The target is a putative enzyme from Alphaproteobacteria.

Target sequence: MKQLLLLRHAKSSWDDPKLADFDRPLAPRGLKTAPLIGRELARRGWLPELALVSPALRTRDTWRLVSAELPKHLPAEFAETLYEATAATVLARVRQAKATSLLVVGHNPGLQHFALRLAGAGSDADVFREIEAKFPTAALARFTIDGDWANLDFGDARLTHCIRPKELH

Starting minibinder: MSKREEYDEYMEELEKEGNAMEKAVYEELQDRVEEGLITEREAYRLYDKFSDEIEYYIDEADDYEDNPEDFEFPDSSELRDMARDFLAER

The predicted pose of the binder on its target:
């Protein structure tokens, strides 16, 4: 059984309108929230072995802050294709993975769409409806998967949980 | 109605309106993709940018606990202005 964790980056800043989107940093609230997500993963024992991370500053910094709260350093692979990725592009990258437990740190709407399309038989219907309504910054969706990453397709995973920053501290 | 109850009610309505504006922006961007005016990748970038901005605006209003006496309730009509202005830039 494999675990897939999907994390939308923490809240980003709009303080400097001259920055390119790729370079927008986390807002102060996002800097506070990302560690809380990391502590929650550690508390639940939902420990990723590898992170697949969009290379944007806000996704890199979210990963860095989450990783700092885990009991073991979380290595990351930064993939250009995850920046502004569609659901299909996220799936294609996940299919290449070798680890048993993955974290993907990315962007909406692709990440939200990926979660909704990936959810299959045995998924929690209330969690599905929550994600369908909103997948906010710093929200984390958790799936379990039977079988190989290479054969993963939409509808093949079991959506188990969604954690939202408002539910933490 | 207490000020806490008034705050909770306003924040609920503000989030509802924010979700509606995100949906409206998404639908317009997809129309532009179908018309060939922008690419799917560009539409995803623009949506993510707008969604982040809306959440930032709402989150600034969500500091009632820190400053209850100085708190100004957000104006939901600002969210519609943000969506209109965002789309007009494209």
């Amino acid at each position: 059984m494999k675990q897939l964790l999907l994390l939308r980056h923490a809240k980003s800043s709009w303080d400097d309108p001259k920055l390119a989107d790729f370079d927008r940093p986390l807002a102060p609230r996002g800097l506070k929230t990302a560690p809380l997500i990391g502590r929650e993963l550690a508390r639940r024992g939902w420990l990723p072995e590898l992170a697949l991370v969009s290379p944007a500053l806000r996704t890199r910094d979210t990963w860095r802050l989450v990783s700092a709260e885990l009991p073991k350093h979380l290595p990351a692979e930064f993939a250009e294709t995850l920046y502004e990725a569609t659901a299909a592009t996220v799936l294609a990258r996940v299919r290449q993975a070798k680890a048993t437990s993955l974290l993907v740190v990315g962007h909406n709407p692709g990440l939200q769409h990926f979660a909704l399309r990936l959810a299959g038989a045995g998924s929690d219907a209330d969690v599905f409806r929550e994600i369908e309504a909103k997948f906010p910054t710093a929200a984390l969706a958790r799936f379990t998967i039977d079988g190989d990453w290479a054969n993963l397709d939409f509808g093949d995973a079991r959506l188990t949980h969604c954690i939202r920053p408002k539910e933490l501290h | 109605m207490s000020k806490r109850e008034e705050y909770d009610e306003y924040m609920e309505e503000l989030e509802k309106e924010g979700n509606a504006m995100e949906k409206a922006v998404y639908e317009e961007l997809q129309d532009r993709v179908e018309e060939g005016l922008i690419t799917e990748r560009e539409a995803y970038r623009l949506y993510d940018k707008f969604s982040d901005e809306i959440e930032y605006y709402i989150d600034e209003a969500d500091d009632y606990e820190d400053n209850p006496e100085d708190f100004e309730f957000p104006d939901s009509s600002e969210l519609r202005d943000m969506a209109r202005d965002f789309l007009a830039e494209r």

All structures here are computed, and every statement about binding is a prediction from a modelled interface, not a measurement.

Round 1 mutates the binder's tyrosine 44 to phenylalanine and tyrosine 56 to leucine. Tyr44 lies against target Ala85, Thr86, Pro109 and Gly110 and hydrogen-bonds to His113; Tyr56 contacts target Lys11, Trp14 and Ala27 and hydrogen-bonds to Asp15. Predicted binding is about the same, so the start remains the running best. Phe44 keeps the packing without the hydrogen bond, Leu56 only grazes Lys11, and binder Asp59 gains a salt bridge to that lysine.

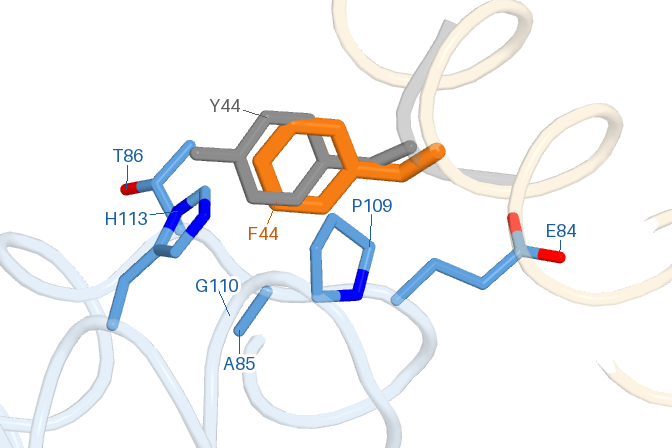
Tyrosine 44 (gray) to phenylalanine (orange), with target Glu84, Ala85, Thr86, Pro109, Gly110 and His113 in blue. These views use one predicted model apiece and draw its polar contacts as dashes; only those that persist from model to model count as bonds in the text.

Round 2 takes tyrosine 56 to leucine alone, removing the ring beside target Lys11 and Trp14. This variant is predicted to bind better and becomes the running best. Leu56 makes little contact, but binder Asp59 and Asp63 gain salt bridges to target Lys11 and Arg29, respectively, perhaps outweighing the one binder Glu55 loses to Lys134. The comparison suggests that losing the Tyr44 hydroxyl cancels this gain in round 1.

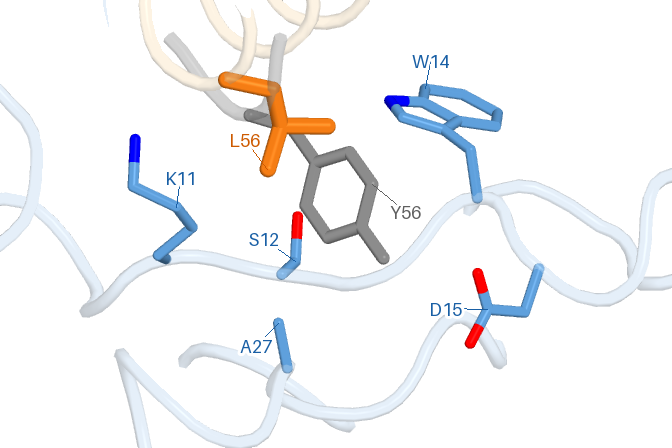
Tyrosine 56 to leucine, near target Lys11, Trp14, Asp15 and Ala27.

Round 3 changes aspartate 63 to serine in the binder's second helix, where the acid pairs with target Arg29. The mutation is expected to reduce affinity and is dropped. Ser63 has no lasting contact, so the missing charge pair is the likely cost.

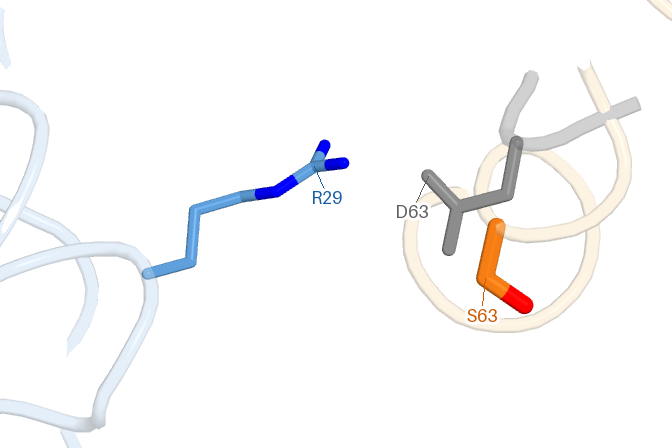
Aspartate 63 to serine, beside target Arg29.

In round 4, arginine 41 to lysine alters a second-helix residue that forms a salt bridge with target Glu84 in the running best. The predicted effect is negative, and Arg41 stays. Lys41 instead hydrogen-bonds to the backbone of target Tyr83, suggesting that arginine's reach and shape matter along with its charge.

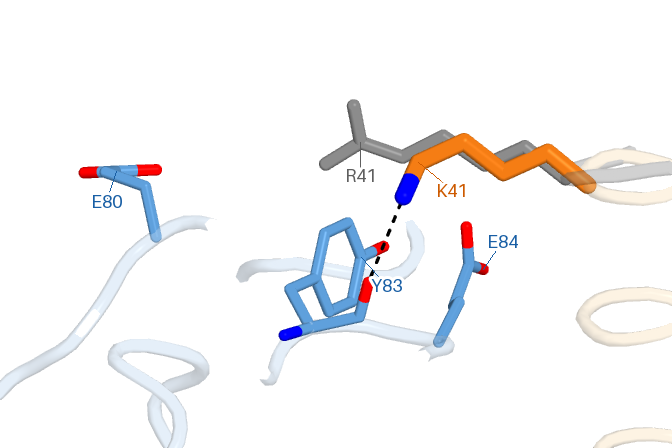
Arginine 41 to lysine, with target Glu80, Tyr83 and Glu84.

Round 5 mutates glutamate 55 to aspartate. From the second helix, Glu55 forms salt bridges with target Arg8 and Lys11, rests on Pro136 and hydrogen-bonds to the backbone and side chain of Thr137. The variant is expected to be a much weaker binder and is set aside. No reliable bound arrangement emerges; one possibility is that the shorter acid cannot reach these partners.

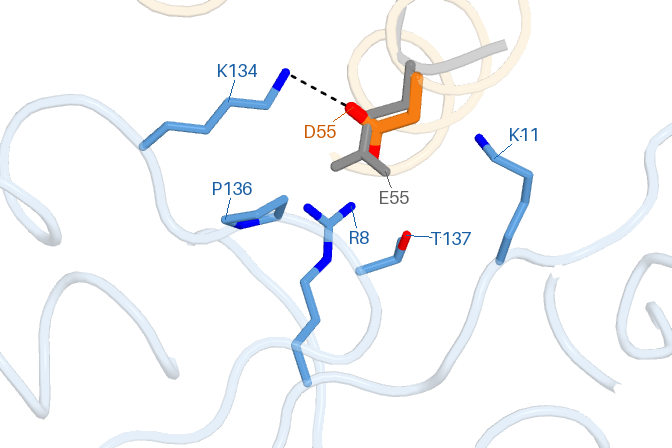
Glutamate 55 to aspartate, among target Arg8, Lys11, Pro136 and Thr137.

Round 6 tries lysine 49 to glutamine, where the second helix leans on target Trp14. The change is computed to be favorable and is carried forward. Gln49 still touches Trp14, and binder Asp48 now sits against the like-charged target Glu84. These contacts do not explain the gain.

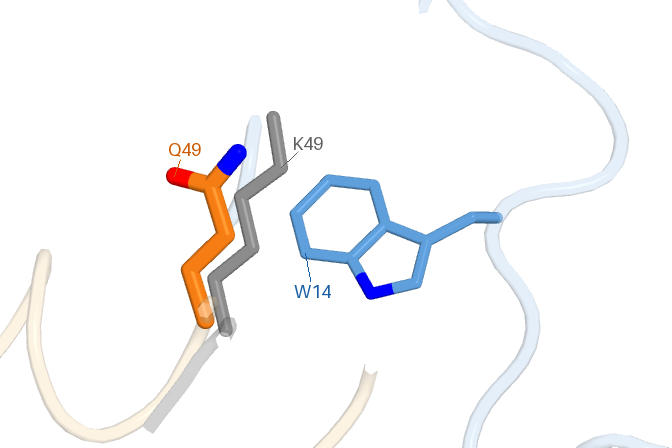
Lysine 49 to glutamine, beside target Trp14.

One helical turn along, round 7 changes glutamate 53 to lysine, at a position that only brushes target Trp14. This is expected to enhance affinity, and Lys53 joins Gln49 and Leu56 in the running best. The lysine lies against Trp14, while binder Gln49 gains a hydrogen bond to target Asp21. A long cationic side chain probably suits the electron-rich indole better than an acid does.

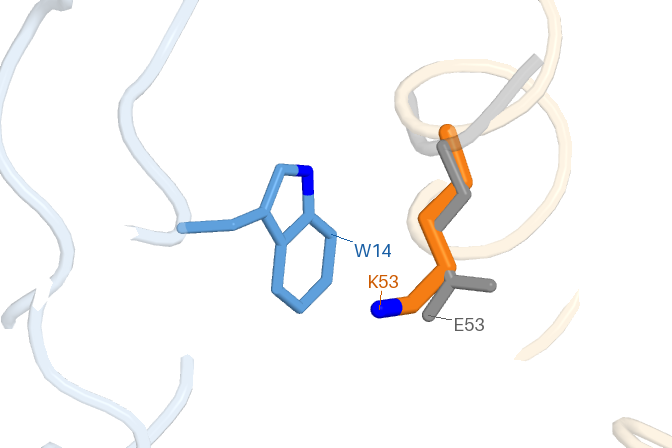
Glutamate 53 to lysine, beside target Trp14.

Round 8 mutates alanine 43 to leucine, a second-helix position without persistent target contact. The variant is predicted to bind worse and is not kept. Leu43 also stays clear of the target, so the effect is presumably indirect, possibly through the lost salt bridge between binder Asp63 and target Arg29.

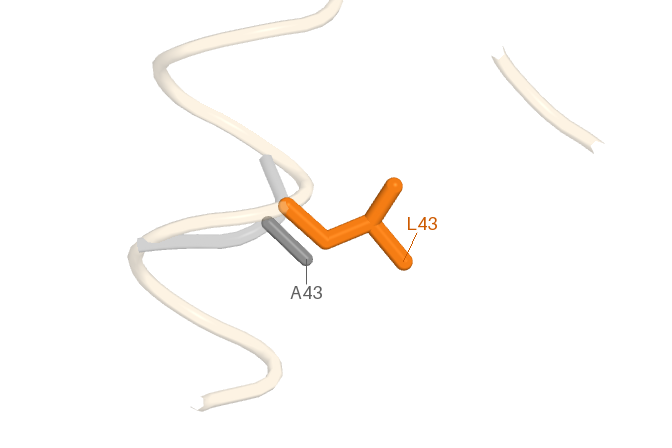
Alanine 43 to leucine, with no target residue near enough to show.

Round 9 takes glutamate 55 to arginine, replacing the acid held by target Arg8, Lys11 and Thr137. The predicted effect is strongly negative, so Glu55 remains. Arg55 touches only target Pro136, and binder Asp52 loses its salt bridge to Arg8. A bulky cation likely fits poorly among these basic groups and hydrogen-bond donors.

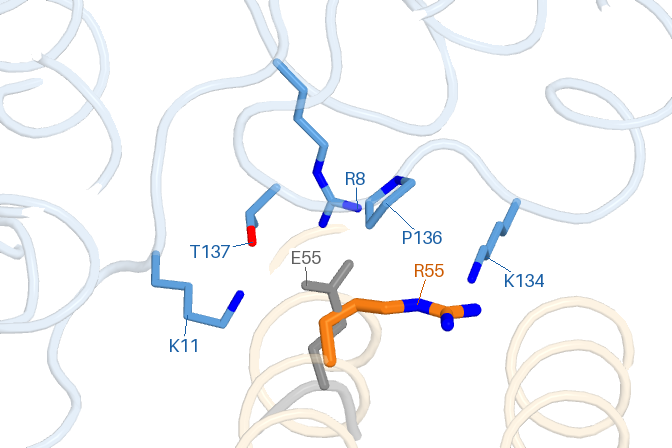
Glutamate 55 to arginine, among target Arg8, Lys11, Pro136 and Thr137.

Round 10 combines glutamate 15 to arginine, in the first helix, with aspartate 63 to glutamine. The two acids pair with target Lys134 and Arg29, respectively. The combination is computed to be unfavorable and is discarded. Arg15 sits near the like charge of target Lys166, and Gln63 hardly meets Arg29; either or both could be responsible.

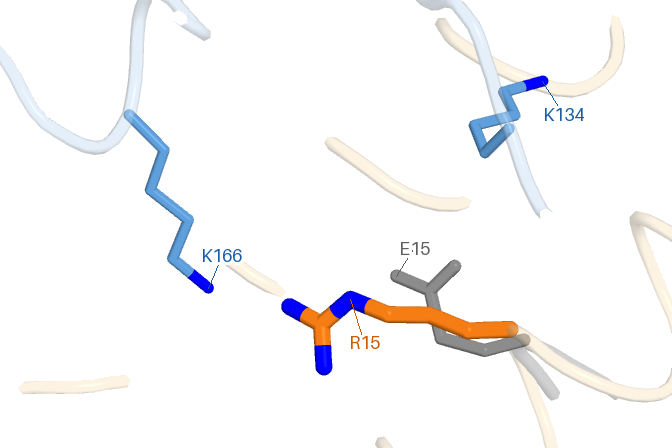
Glutamate 15 to arginine, with target Lys134 and Lys166.

Round 11 pairs glutamine 49 to phenylalanine with aspartate 52 to threonine. Gln49 contacts target Trp14 and Asp21, while Asp52 bridges to target Arg8 and Arg24, hydrogen-bonds to Ser12 and touches Trp14. The pair is expected to reduce affinity sharply, and neither is kept. Phe49 rests on Trp14 and Arg24, but Thr52 makes only glancing contacts. Lost polar bonds are a plausible cause, though the two effects cannot be separated.

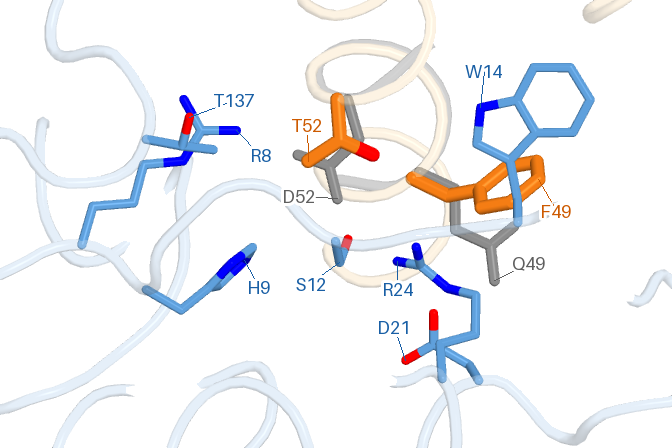
Aspartate 52 to threonine and glutamine 49 to phenylalanine, near target Arg8, Ser12, Trp14, Asp21 and Arg24.

In round 12, asparagine 19 to threonine changes a first-helix residue that skims target Ala133 and Lys134. The result is expected to be a weaker binder, so Asn19 stays. Thr19 skims only Ala133, and binder Asp48 no longer rests on target Glu84. Such small shifts offer no clear reason.

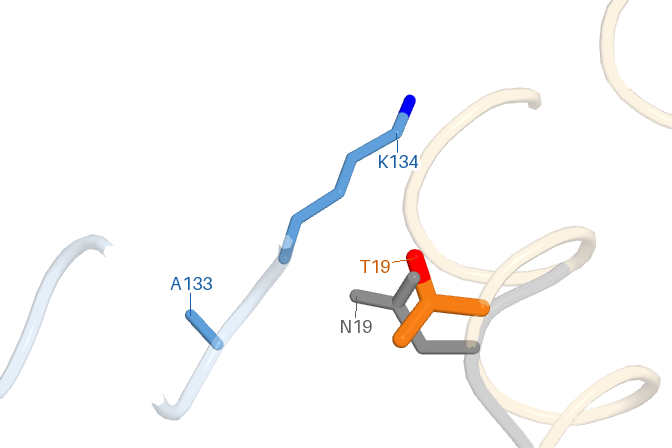
Asparagine 19 to threonine, with target Ala133 and Lys134.

Round 13 mutates leucine 37 to lysine in a binder loop, where it has no regular target partner. Predicted affinity is essentially unchanged, and the running best stands. Lys37 finds no partner either, consistent with a position outside the interface.

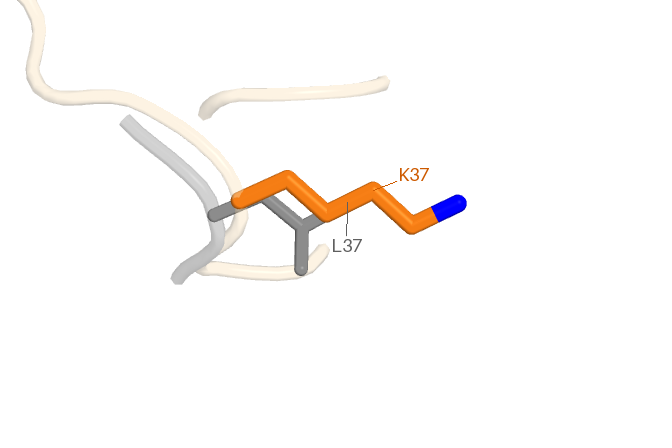
Leucine 37 to lysine, with no target residue in range.

Round 14 joins tyrosine 26 to phenylalanine with aspartate 52 to asparagine. Tyr26, in the first helix, lies on target Pro109 and His113; Asp52 engages target Arg8, Arg24, Ser12 and Trp14. The variant is predicted to bind far worse and is dropped. Phe26 preserves the packing, whereas Asn52 retains only the Ser12 hydrogen bond, and binder Glu55 loses its bridge to target Lys11. The missing charge is the likelier cause, although neither mutation is tested alone.

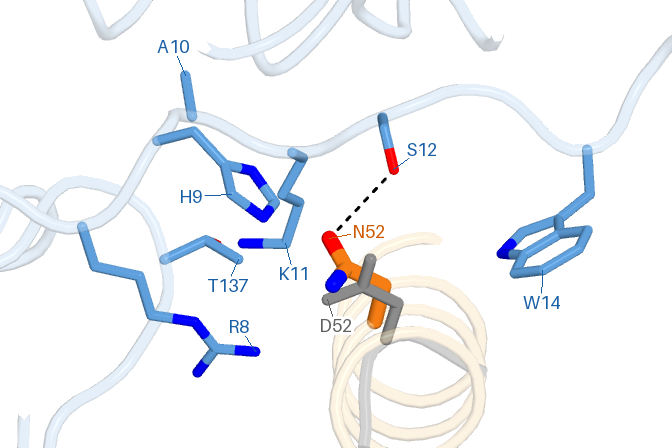
Aspartate 52 to asparagine, near target Arg8, Lys11, Ser12 and Trp14.

Round 15 changes glutamate 55 to serine, at the site facing target Arg8, Lys11, Pro136 and Thr137. This is computed to be highly unfavorable and is not adopted. Ser55 only hydrogen-bonds to Lys11, and binder Asp52 loses its bridge to Arg8. Together, the three replacements suggest that position 55 needs both length and negative charge.

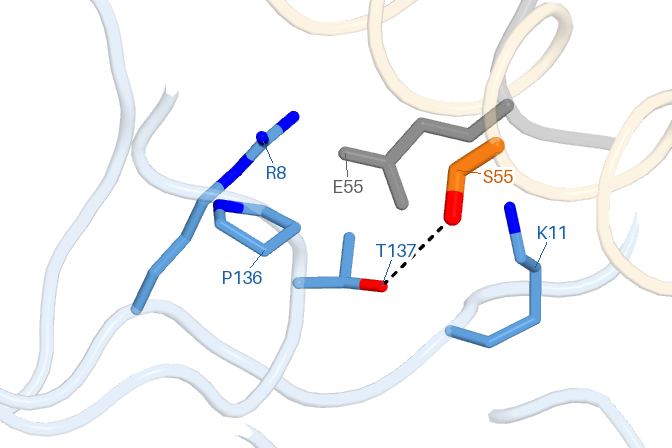
Glutamate 55 to serine, among target Arg8, Lys11, Pro136 and Thr137.

Round 16 takes aspartate 59 to glycine, where the second helix forms salt bridges with target Lys11 and Arg29. The predicted effect is negative, and Asp59 is retained. Gly59 scarcely reaches either partner, and binder Glu55 also loses its Lys11 bridge. Fewer charge pairs, and perhaps a less stable helix, could account for this.

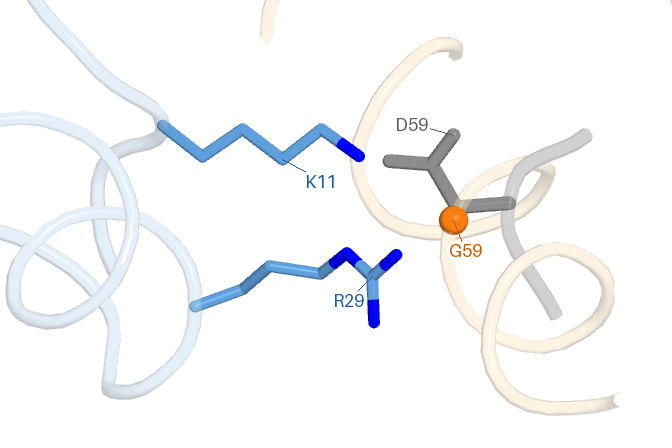
Aspartate 59 to glycine, with target Lys11 and Arg29.

Round 17 combines alanine 43 to leucine with leucine 56 to aspartate. Ala43 has no stable target contact, and Leu56 lightly touches target Lys11 and Trp14. The variant is expected to be a stronger binder and becomes the running best. Asp56 forms a salt bridge with Lys11, while Leu43 remains off the interface. Binder Arg41 pairs with target Glu84 and binder Asp48 bonds to the backbone of target Asn108, although binder Asp52 loses its Arg8 bridge. Since Leu43 alone is unfavorable in round 8, Asp56 probably drives the gain.

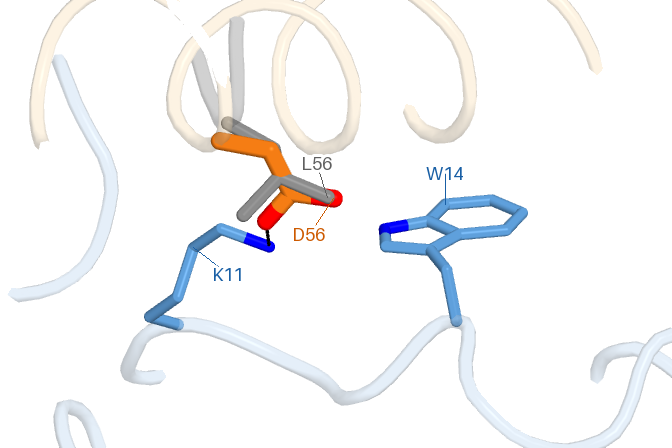
Leucine 56 to aspartate, with target Lys11 and Trp14.

This variant, carrying Leu43, Gln49, Lys53 and Asp56, is the best overall and is predicted to bind far better than the start, with a confidently modelled interface.

Final sequence: MSKREEYDEYMEELEKEGNAMEKAVYEELQDRVEEGLITERELYRLYDQFSDKIEDYIDEADDYEDNPEDFEFPDSSELRDMARDFLAER

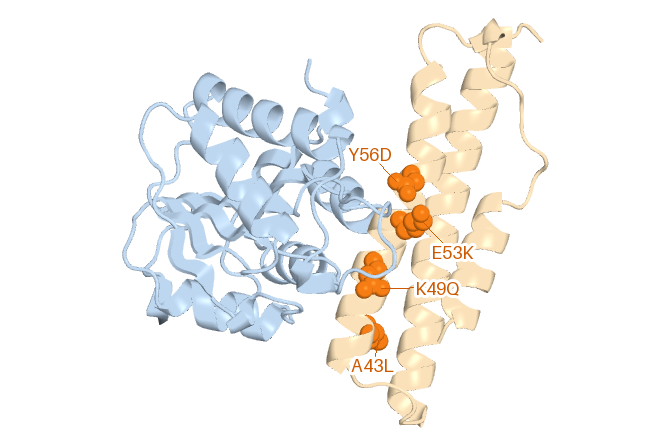
The final complex, with the target pale blue, the binder pale orange and side chains that differ from the start as orange spheres.

The predictions favor a binder that lays an acidic helix face along this target's basic residues. In the final model, binder Asp48 pairs with target Arg8 and Arg58, Asp52 and Asp56 with target Lys11, and Asp59 and Asp63 with target Arg29, while Glu55 hydrogen-bonds to target Thr137. At the edges, they favor binder Glu15 near target Lys134 and Lys166, binder Arg41 opposite target Glu84, and binder Gln49 and Lys53 against target Trp14. The binder's Tyr26, Tyr44 and Tyr47 supply aromatic packing around target Pro109, with tyrosine apparently preferred to phenylalanine at 44.

The changes most worth avoiding are shortening, neutralizing or reversing the charge of binder Glu55 and, judging from paired mutations, neutralizing Asp52. Removing the acid at 59 or 63 is also predicted to weaken binding, and even positions with little contact, such as 19 and 43, cannot be assumed free to vary.